The target is a redoxin domain-containing protein from Colwellia.

Target sequence: MNMSAIKQVTLQLFLITLLSMSSTLALAQGEVFTKVAFEQVKSKYKGQRWLMLMWSIDCPPCMKELSLIQKLRKEKPSLTVVIVNTDADEESFSEVRKILTQFELQDLDNYYFADGEADSSRYIIDPSWYGELPRSYFVEPNATFHGKSGLIAESFLKKWFQI

Starting minibinder sequence: DKIRVEVEVRKGGKRRRLVFEIEDEDFEFNDEEFEKLRKLANKLAKEYKDADSVYIKFEKDGKELDFFFR

Co-folded model of the target and the binder:
Amino acid sequence: MNMSAIKQVTLQLFLITLLSMSSTLALAQGEVFTKVAFEQVKSKYKGQRWLMLMWSIDCPPCMKELSLIQKLRKEKPSLTVVIVNTDADEESFSEVRKILTQFELQDLDNYYFADGEADSSRYIIDPSWYGELPRSYFVEPNATFHGKSGLIAESFLKKWFQI
Amino acid sequence: DKIRVEVEVRKGGKRRRLVFEIEDEDFEFNDEEFEKLRKLANKLAKEYKDADSVYIKFEKDGKELDFFFR
């Protein structure tokens, strides 16, 4: 075993560790929402009931809904909620991260609309959605989406998540 | 049967608030009426297309439904 081979292995392990750290690091506001990302999340949760919840930093009823999700996660930590920020504004990222941390939702699958891409991102999800918030999609195990706008009743969420 | 409507328009850090009522004799907060209110909210929000955001709340008999447009 020569010194040159040891140095190369050590450098490769450091580079692999560095690449792994980079590739696994996600921004607290989540991943950019794209058609590919949407297909991936639908595939990830196929076969189960889940909720896709849209929100923005200035949406008062959205805060009530995020608080409700936080509450329900404490009762059933395994519930599946995908959270999508619709501000479509990079200047909002610090406030988005603050709010997600406040409600302890940063560990969920978080996505955000790319800067200036609100209309196209909305269309990818549902052409009949006007962009009103709160907006949620209740997704059946067979991937059927049921859209609802406005604050969701706690009893409806409990029934949906079998709590 | 009167539905109270509140519209709050924000532009350039300024806030305007409008309150009015609409009549709907057989209105109930159910899925069908929610769709009517969602469409009305969209129409109201379009009146303020230059705004930074529009908040709309419908209220009747202690129940409310509110929407936000950015």
């Amino acid at each position: 075993m020569n010194m040159s081979a040891i140095k190369q292995v050590t450098l490769q392990l450091f580079l692999i560790t560095l690449l792994s750290m980079s590739s696994t690091l996600a921004l607290a506001q989540g991943e950019v929402f794209t058609k590919v990302a949407f297909e991936q999340v639908k595939s990830k949760y196929k076969g189960q009931r889940w909720l896709m919840l849209m929100w923005s930093i200035d949406c008062p009823p959205c805060m009530k809904e995020l608080s409700l999700i936080q509450k329900l996660r404490k009762e059933k930590p395994s519930l599946t909620v995908v959270i999508v920020n619709t501000d479509a504004d990079e200047e909002s990222f610090s406030e988005v991260r603050k709010i997600l941390t406040q409600f302890e939702l940063q560990d969920l699958d978080n996505y955000y609309f790319a800067d200036g891409e609100a209309d196209s991102s909305r269309y990818i999800i549902d052409p009949s959605w006007y962009g009103e918030l709160p907006r949620s999609y209740f997704v059946e195990p067979n991937a059927t989406f049921h859209g609802k706008s406005g604050l969701i009743a706690e009893s409806f969420l409990k029934k949906w998540f079998q709590i | 049967d009167k539905i109270r409507v509140e519209v709050e328009v924000r532009k350039g850090g300024k806030r305007r608030r409008l309150v009015f009522e609409i009549e709907d004799e057989d209105f109930e907060f159910n899925d069908e009426e929610f769709e009517k209110l969602r469409k009305l909210a969209n129409k109201l929000a379009k009146e303020y297309k230059d705004a930074d955001s529009v908040y709309i709340k419908f209220e009747k008999d202690g129940k409310e439904l509110d929407f936000f447009f950015r």

Every structure and binding effect described here was predicted by computation rather than measured.

## Design 1: Phe68Val

Phe68Val made the modelled interface deteriorate sharply relative to the starting design, which remained the reference. In binder strand 4, Phe68 had rested against target Asp58, Cys59, Pro60 and Leu133, and its backbone had hydrogen-bonded to that of Leu133. With valine, the binder could not be placed reliably. The short side chain probably could not cover the surface that the ring had spanned.

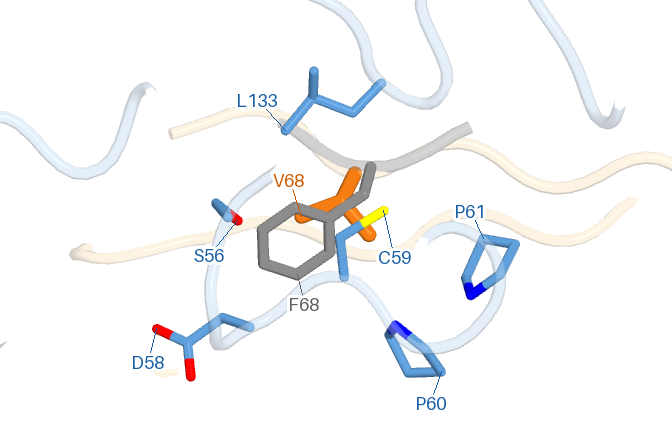
Phe68Val beside target Asp58, Cys59, Pro60 and Leu133, with the old side chain in gray, the new one in orange and target residues in blue. In every panel, a dashed line is a polar contact in that particular model; the discussion ignores those that don't recur across predictions.

## Design 2: Asp66Glu

With Asp66Glu the modelled interface improved, and this design became the reference. The strand 4 aspartate had lain against target Pro61. Glutamate kept that contact and added a salt bridge to target Lys64, presumably because its extra methylene brought the carboxylate within reach.

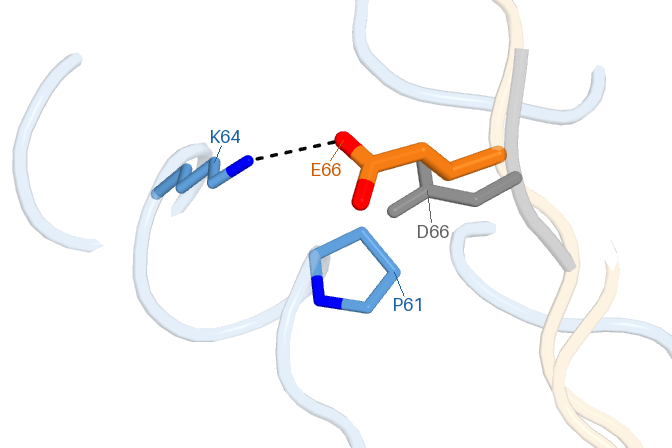
Asp66Glu with target Pro61 and Lys64.

## Design 3: Glu66Gln

Glu66Gln was expected to hurt binding and was not kept. Glutamine still touched target Pro61, but the salt bridge to target Lys64 disappeared, as did the contact between binder Phe68 and target Pro60. Since glutamine is about as long as glutamate but neutral, the position appeared to need charge as well as reach.

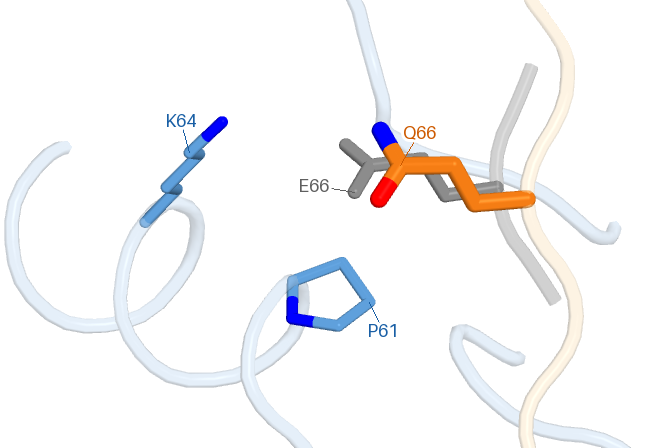
Glu66Gln beside target Pro61 and Lys64.

## Design 4: Phe34Trp

Phe34Trp left predicted binding about the same, so the reference kept its phenylalanine. That residue, in binder helix 1, had made no consistent contact with the target. Tryptophan reached target Lys148 and formed a hydrogen bond to the backbone of target Ser149. The contacts did not explain why these additions brought no gain.

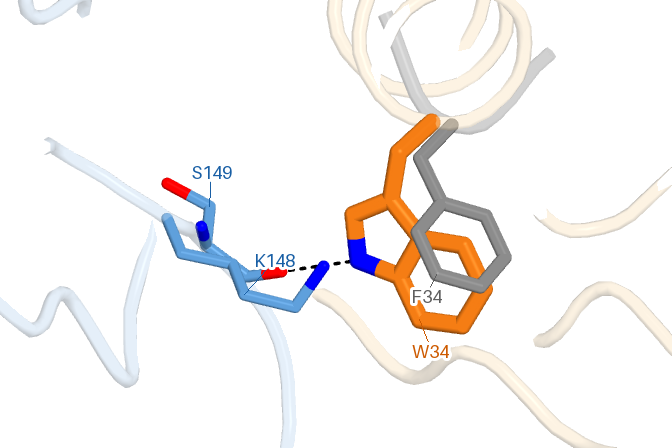
Phe34Trp with target Lys148 and Ser149.

## Design 5: Phe69Trp

Phe69Trp was expected to help, and it joined Glu66 in the reference. Both the old and new rings on strand 4 lay against target Glu132. The differences appeared in helix 1, where binder Asn42 gained a hydrogen bond to Glu132 and binder Lys39 lost contact with target Tyr130. The broader indole may have fitted this patch better and shifted its neighbours.

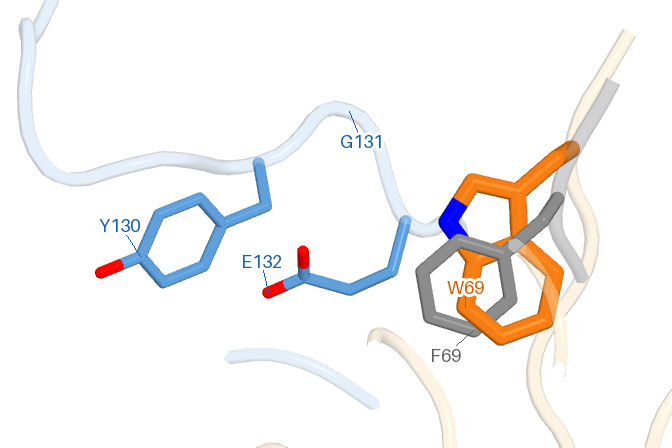
Phe69Trp near target Tyr130, Gly131 and Glu132.

## Design 6: Arg10Lys

The modelled interface was essentially unchanged by Arg10Lys, and the reference stood. Neither side chain at this strand 1 position engaged the target consistently. A swap that preserved the positive charge probably had little to disturb.

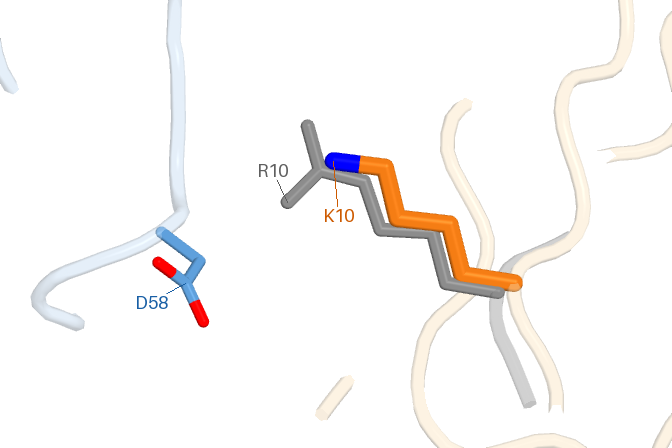
Arg10Lys shown with target Asp58.

## Design 7: Trp69Gln

Trp69Gln caused a large deterioration in the modelled interface and was discarded. Tryptophan had lain against target Glu132, whereas the glutamine variant had no dependable placement on the target. A flexible amide apparently could not replace the broad, flat surface of an aromatic ring.

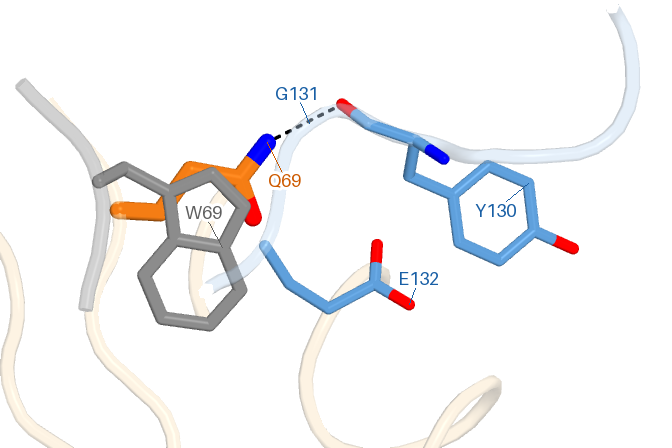
Trp69Gln beside target Tyr130, Gly131 and Glu132.

## Design 8: Arg38Lys/Leu65Met/Phe68Leu

Together, Arg38Lys/Leu65Met/Phe68Leu were expected to hurt binding badly, and none was carried forward. In the reference, Arg38 on helix 1 had contacted target Tyr130 and formed a salt bridge with target Glu132, despite lying near the like charge of target Arg135. On strand 4, Leu65 had only grazed target Gly150, while Phe68 had covered target Asp58, Cys59, Pro60 and Leu133.

The variant's position was too uncertain to assign new contacts. Loss of the Phe68 ring was a plausible cause given Design 1, but the three effects could not be separated.

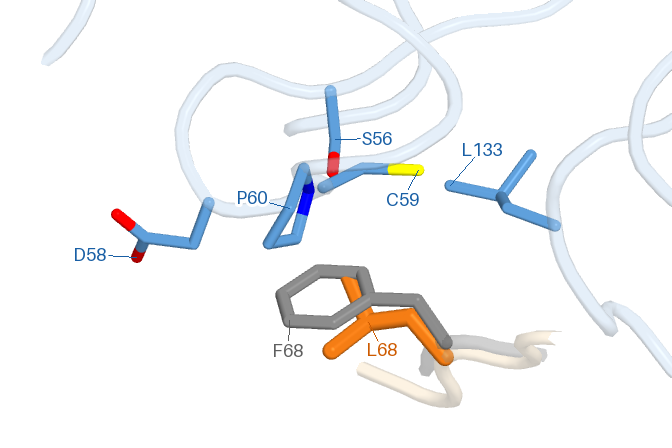
Phe68Leu, one of the three mutations, with target Asp58, Cys59, Pro60 and Leu133.

## Design 9: Arg70Tyr

The modelled interface deteriorated severely with Arg70Tyr, so arginine stayed. At the binder's C-terminus, just beyond strand 4, Arg70 had touched target Ile57 and formed salt bridges with target Asp58, Asp87 and Asp89. No trustworthy complex emerged with tyrosine. This acidic cluster likely favored a positive charge, which a neutral phenol could not supply.

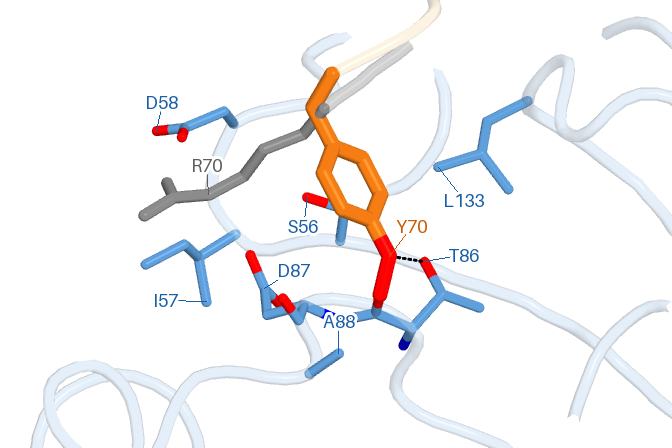
Arg70Tyr among target residues including Ile57, Asp58 and Asp87.

## Design 10: Phe67Arg

Phe67Arg was expected to hurt greatly and was dropped. The strand 4 phenylalanine had sat against target Glu132 and Ser149. Although arginine might in principle pair with that glutamate, the variant found no reliable binding position. Partly burying a charged group in place of a hydrophobic ring may have been too costly.

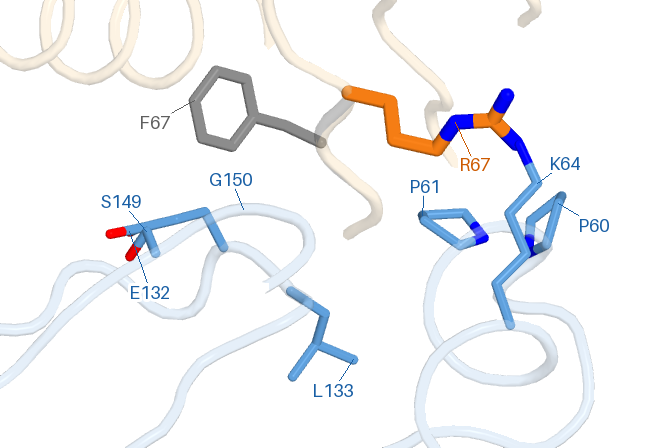
Phe67Arg laid onto the earlier design's pose, with target residues including Glu132, Leu133 and Ser149.

## Design 11: Asn42His

With Asn42His the modelled interface deteriorated, and the reference was retained. Histidine preserved this helix 1 position's contact with target Tyr130 but lost its hydrogen bond to target Glu132. Elsewhere, binder Lys39 regained contact with Tyr130, binder Trp69 hydrogen-bonded to the Tyr130 backbone, and binder Arg70 came to rest against target Asp87. This mix of gains and a loss did not clearly explain the decline.

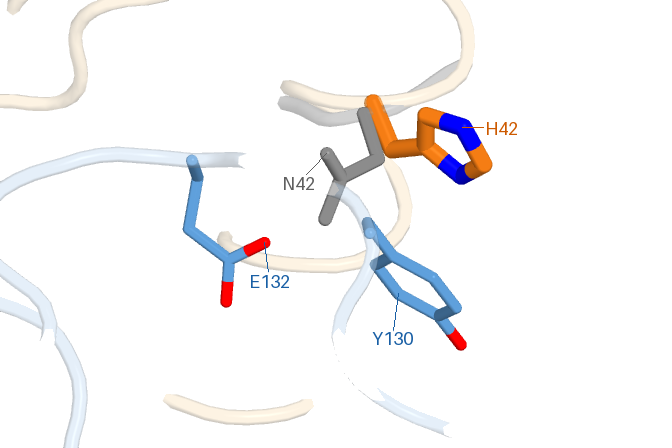
Asn42His with target Tyr130 and Glu132.

## Design 12: Trp69Thr

Trp69Thr was expected to hurt substantially and was set aside. Threonine still touched target Glu132, but binder Phe67 lost its contact with that residue, and binder Arg70 lost its salt bridge to target Asp89. Taken with the glutamine result, this suggested that a large aromatic side chain at position 69 helped seat the end of the strand.

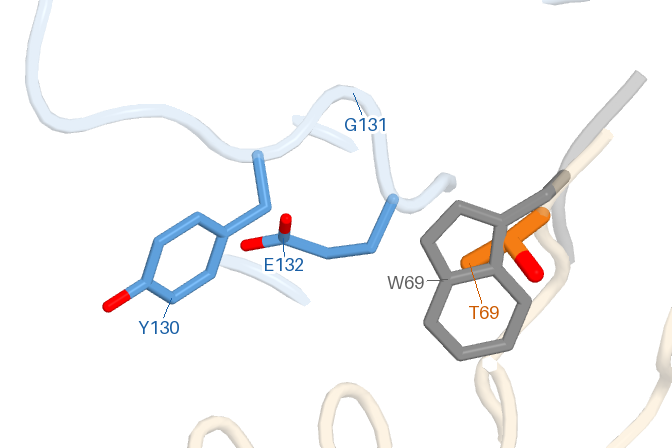
Trp69Thr near target Tyr130, Gly131 and Glu132.

## Design 13: Phe67Leu

Phe67Leu improved the modelled interface and entered the reference alongside Glu66 and Trp69. Leucine met the same target residues as phenylalanine, Glu132 and Ser149, while binder Arg70 lost its salt bridge to target Asp89. The contacts alone did not account for the gain, though a smaller hydrophobic side chain may have fitted more comfortably. The Asp89 bridge appeared dispensable.

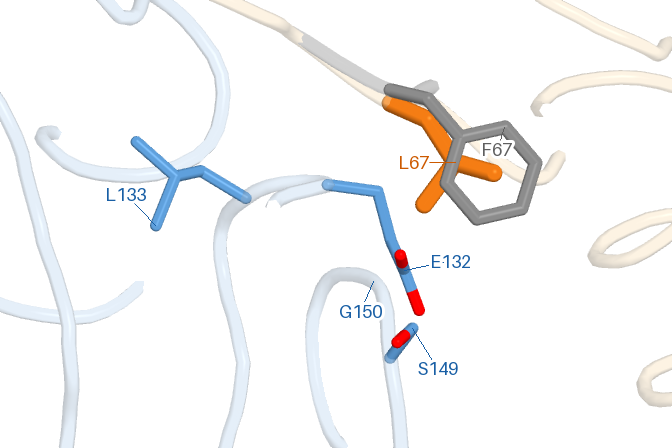
Phe67Leu with target Glu132, Leu133, Ser149 and Gly150.

## Design 14: Asn42Tyr

Asn42Tyr made no appreciable difference to predicted binding, and the reference stood. Tyrosine stayed against target Tyr130 but gave up the hydrogen bond to target Glu132, and binder Arg38 lost a contact with target Ser149. In exchange, binder Lys39 touched Tyr130, while binder Trp69 hydrogen-bonded to the Tyr130 backbone and reached target Gly131.

Histidine had lost the same Glu132 bond and hurt the modelled interface, so that bond alone could not explain both results. Tyrosine's larger ring may have compensated more fully.

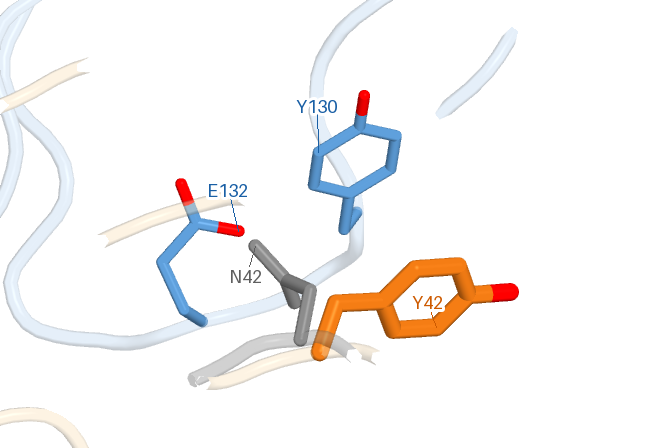
Asn42Tyr beside target Tyr130 and Glu132.

## Design 15: Tyr55Val

Tyr55Val brought a steep deterioration in the modelled interface and was not adopted. In the reference, this strand 3 tyrosine had only brushed target Pro61. Valine made no lasting target contact, and binder Glu66 lost its salt bridge to target Lys64. So large an effect from so light a contact suggested an indirect role, perhaps in supporting strand 4.

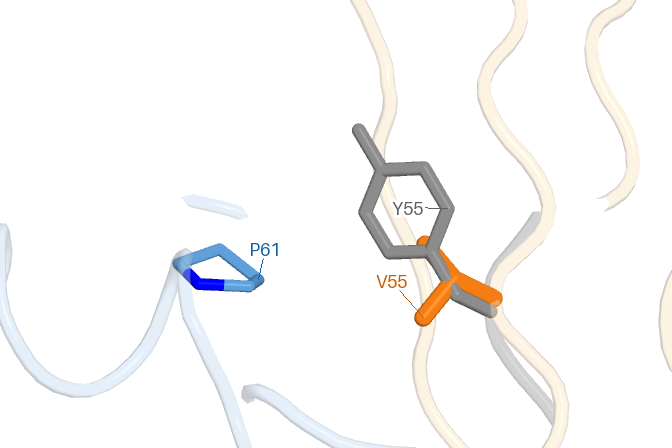
Tyr55Val with target Pro61.

## Design 16: Leu67Trp

Leu67Trp was expected to hurt severely, so leucine remained. It had fitted against target Glu132 and Ser149, whereas tryptophan left the binder's placement unresolved. With leucine preferred over phenylalanine, the simplest inference was that the site lacked room for a still larger ring.

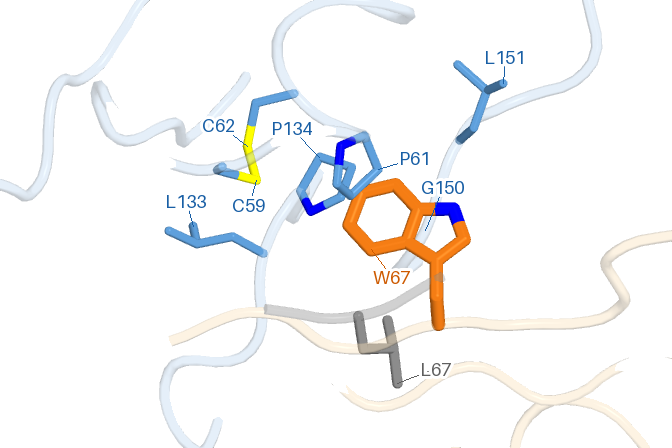
Leu67Trp laid onto the earlier design's pose, with target residues including Pro61, Leu133, Pro134 and Gly150.

## Design 17: Lys2Gly/Phe34Ile/Asn42Tyr

The modelled interface improved with Lys2Gly/Phe34Ile/Asn42Tyr, and all three mutations were kept. Neither position 2 in strand 1 nor position 34 in helix 1 contacted the target consistently, before or after. Tyr42 again lay against target Tyr130 and lacked asparagine's hydrogen bond to target Glu132. Binder Lys39 regained Tyr130, and binder Trp69 gained a hydrogen bond to the Tyr130 backbone and a contact with target Gly131.

Asn42Tyr alone had produced these same new contacts without a predicted benefit. The gain therefore seemed to require at least one of the other mutations, perhaps acting through the binder's own fold, but no single one could be credited.

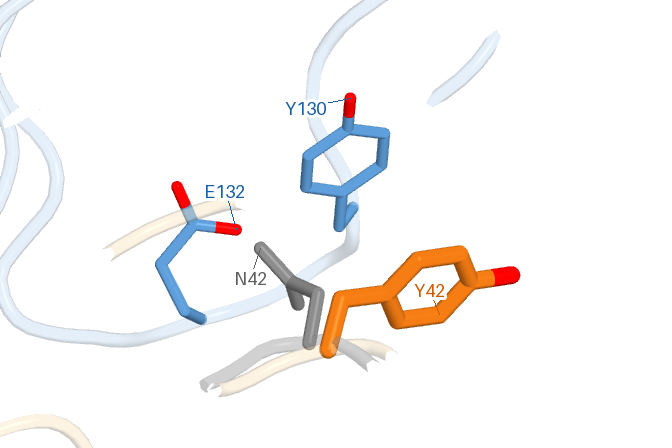
Asn42Tyr, one of the three mutations, with target Tyr130 and Glu132.

## The final design

Design 17 was the best overall. It carried Lys2Gly/Phe34Ile/Asn42Tyr/Asp66Glu/Phe67Leu/Phe69Trp, and its interface was confidently predicted and greatly improved over the start.

Final sequence: DGIRVEVEVRKGGKRRRLVFEIEDEDFEFNDEEIEKLRKLAYKLAKEYKDADSVYIKFEKDGKELELFWR

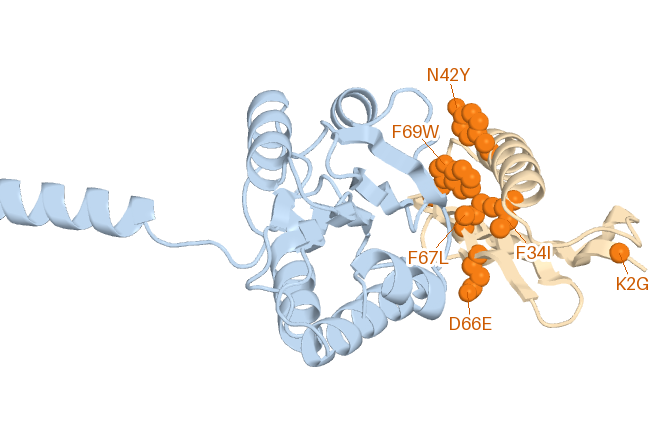
The whole final complex, with the target in pale blue, the binder in pale orange and side chains that differ from the start as orange spheres.

## What the target wanted

The predictions favored an interface carried by binder strand 4 and the residue just beyond it. Position 66 did best with glutamate, which offered both the length and the charge to pair with target Lys64. Position 67 preferred a medium-sized hydrophobic side chain, leucine, against target Glu132 and Ser149. Phenylalanine suited position 68, covering target Asp58 to Pro60 and pairing its backbone with target Leu133. Position 69 favored a large aromatic, tryptophan, along target Tyr130 to Glu132, and position 70 a positive arginine facing target Asp58 and Asp87.

Helix 1 supplied the remaining contacts. Binder Asp31 paired with target Lys148 and binder Arg38 with target Glu132, although neither was tested alone. Binder Lys39 and Tyr42 lay against target Tyr130. At position 42, asparagine and tyrosine were comparable, while histidine was disfavored.

The predictions argued against shrinking Phe68, putting smaller polar residues at 69, placing arginine or tryptophan at 67, and neutralizing 66 or 70. They also favored keeping the aromatic Tyr55 in binder strand 3, despite its slight contact with the target.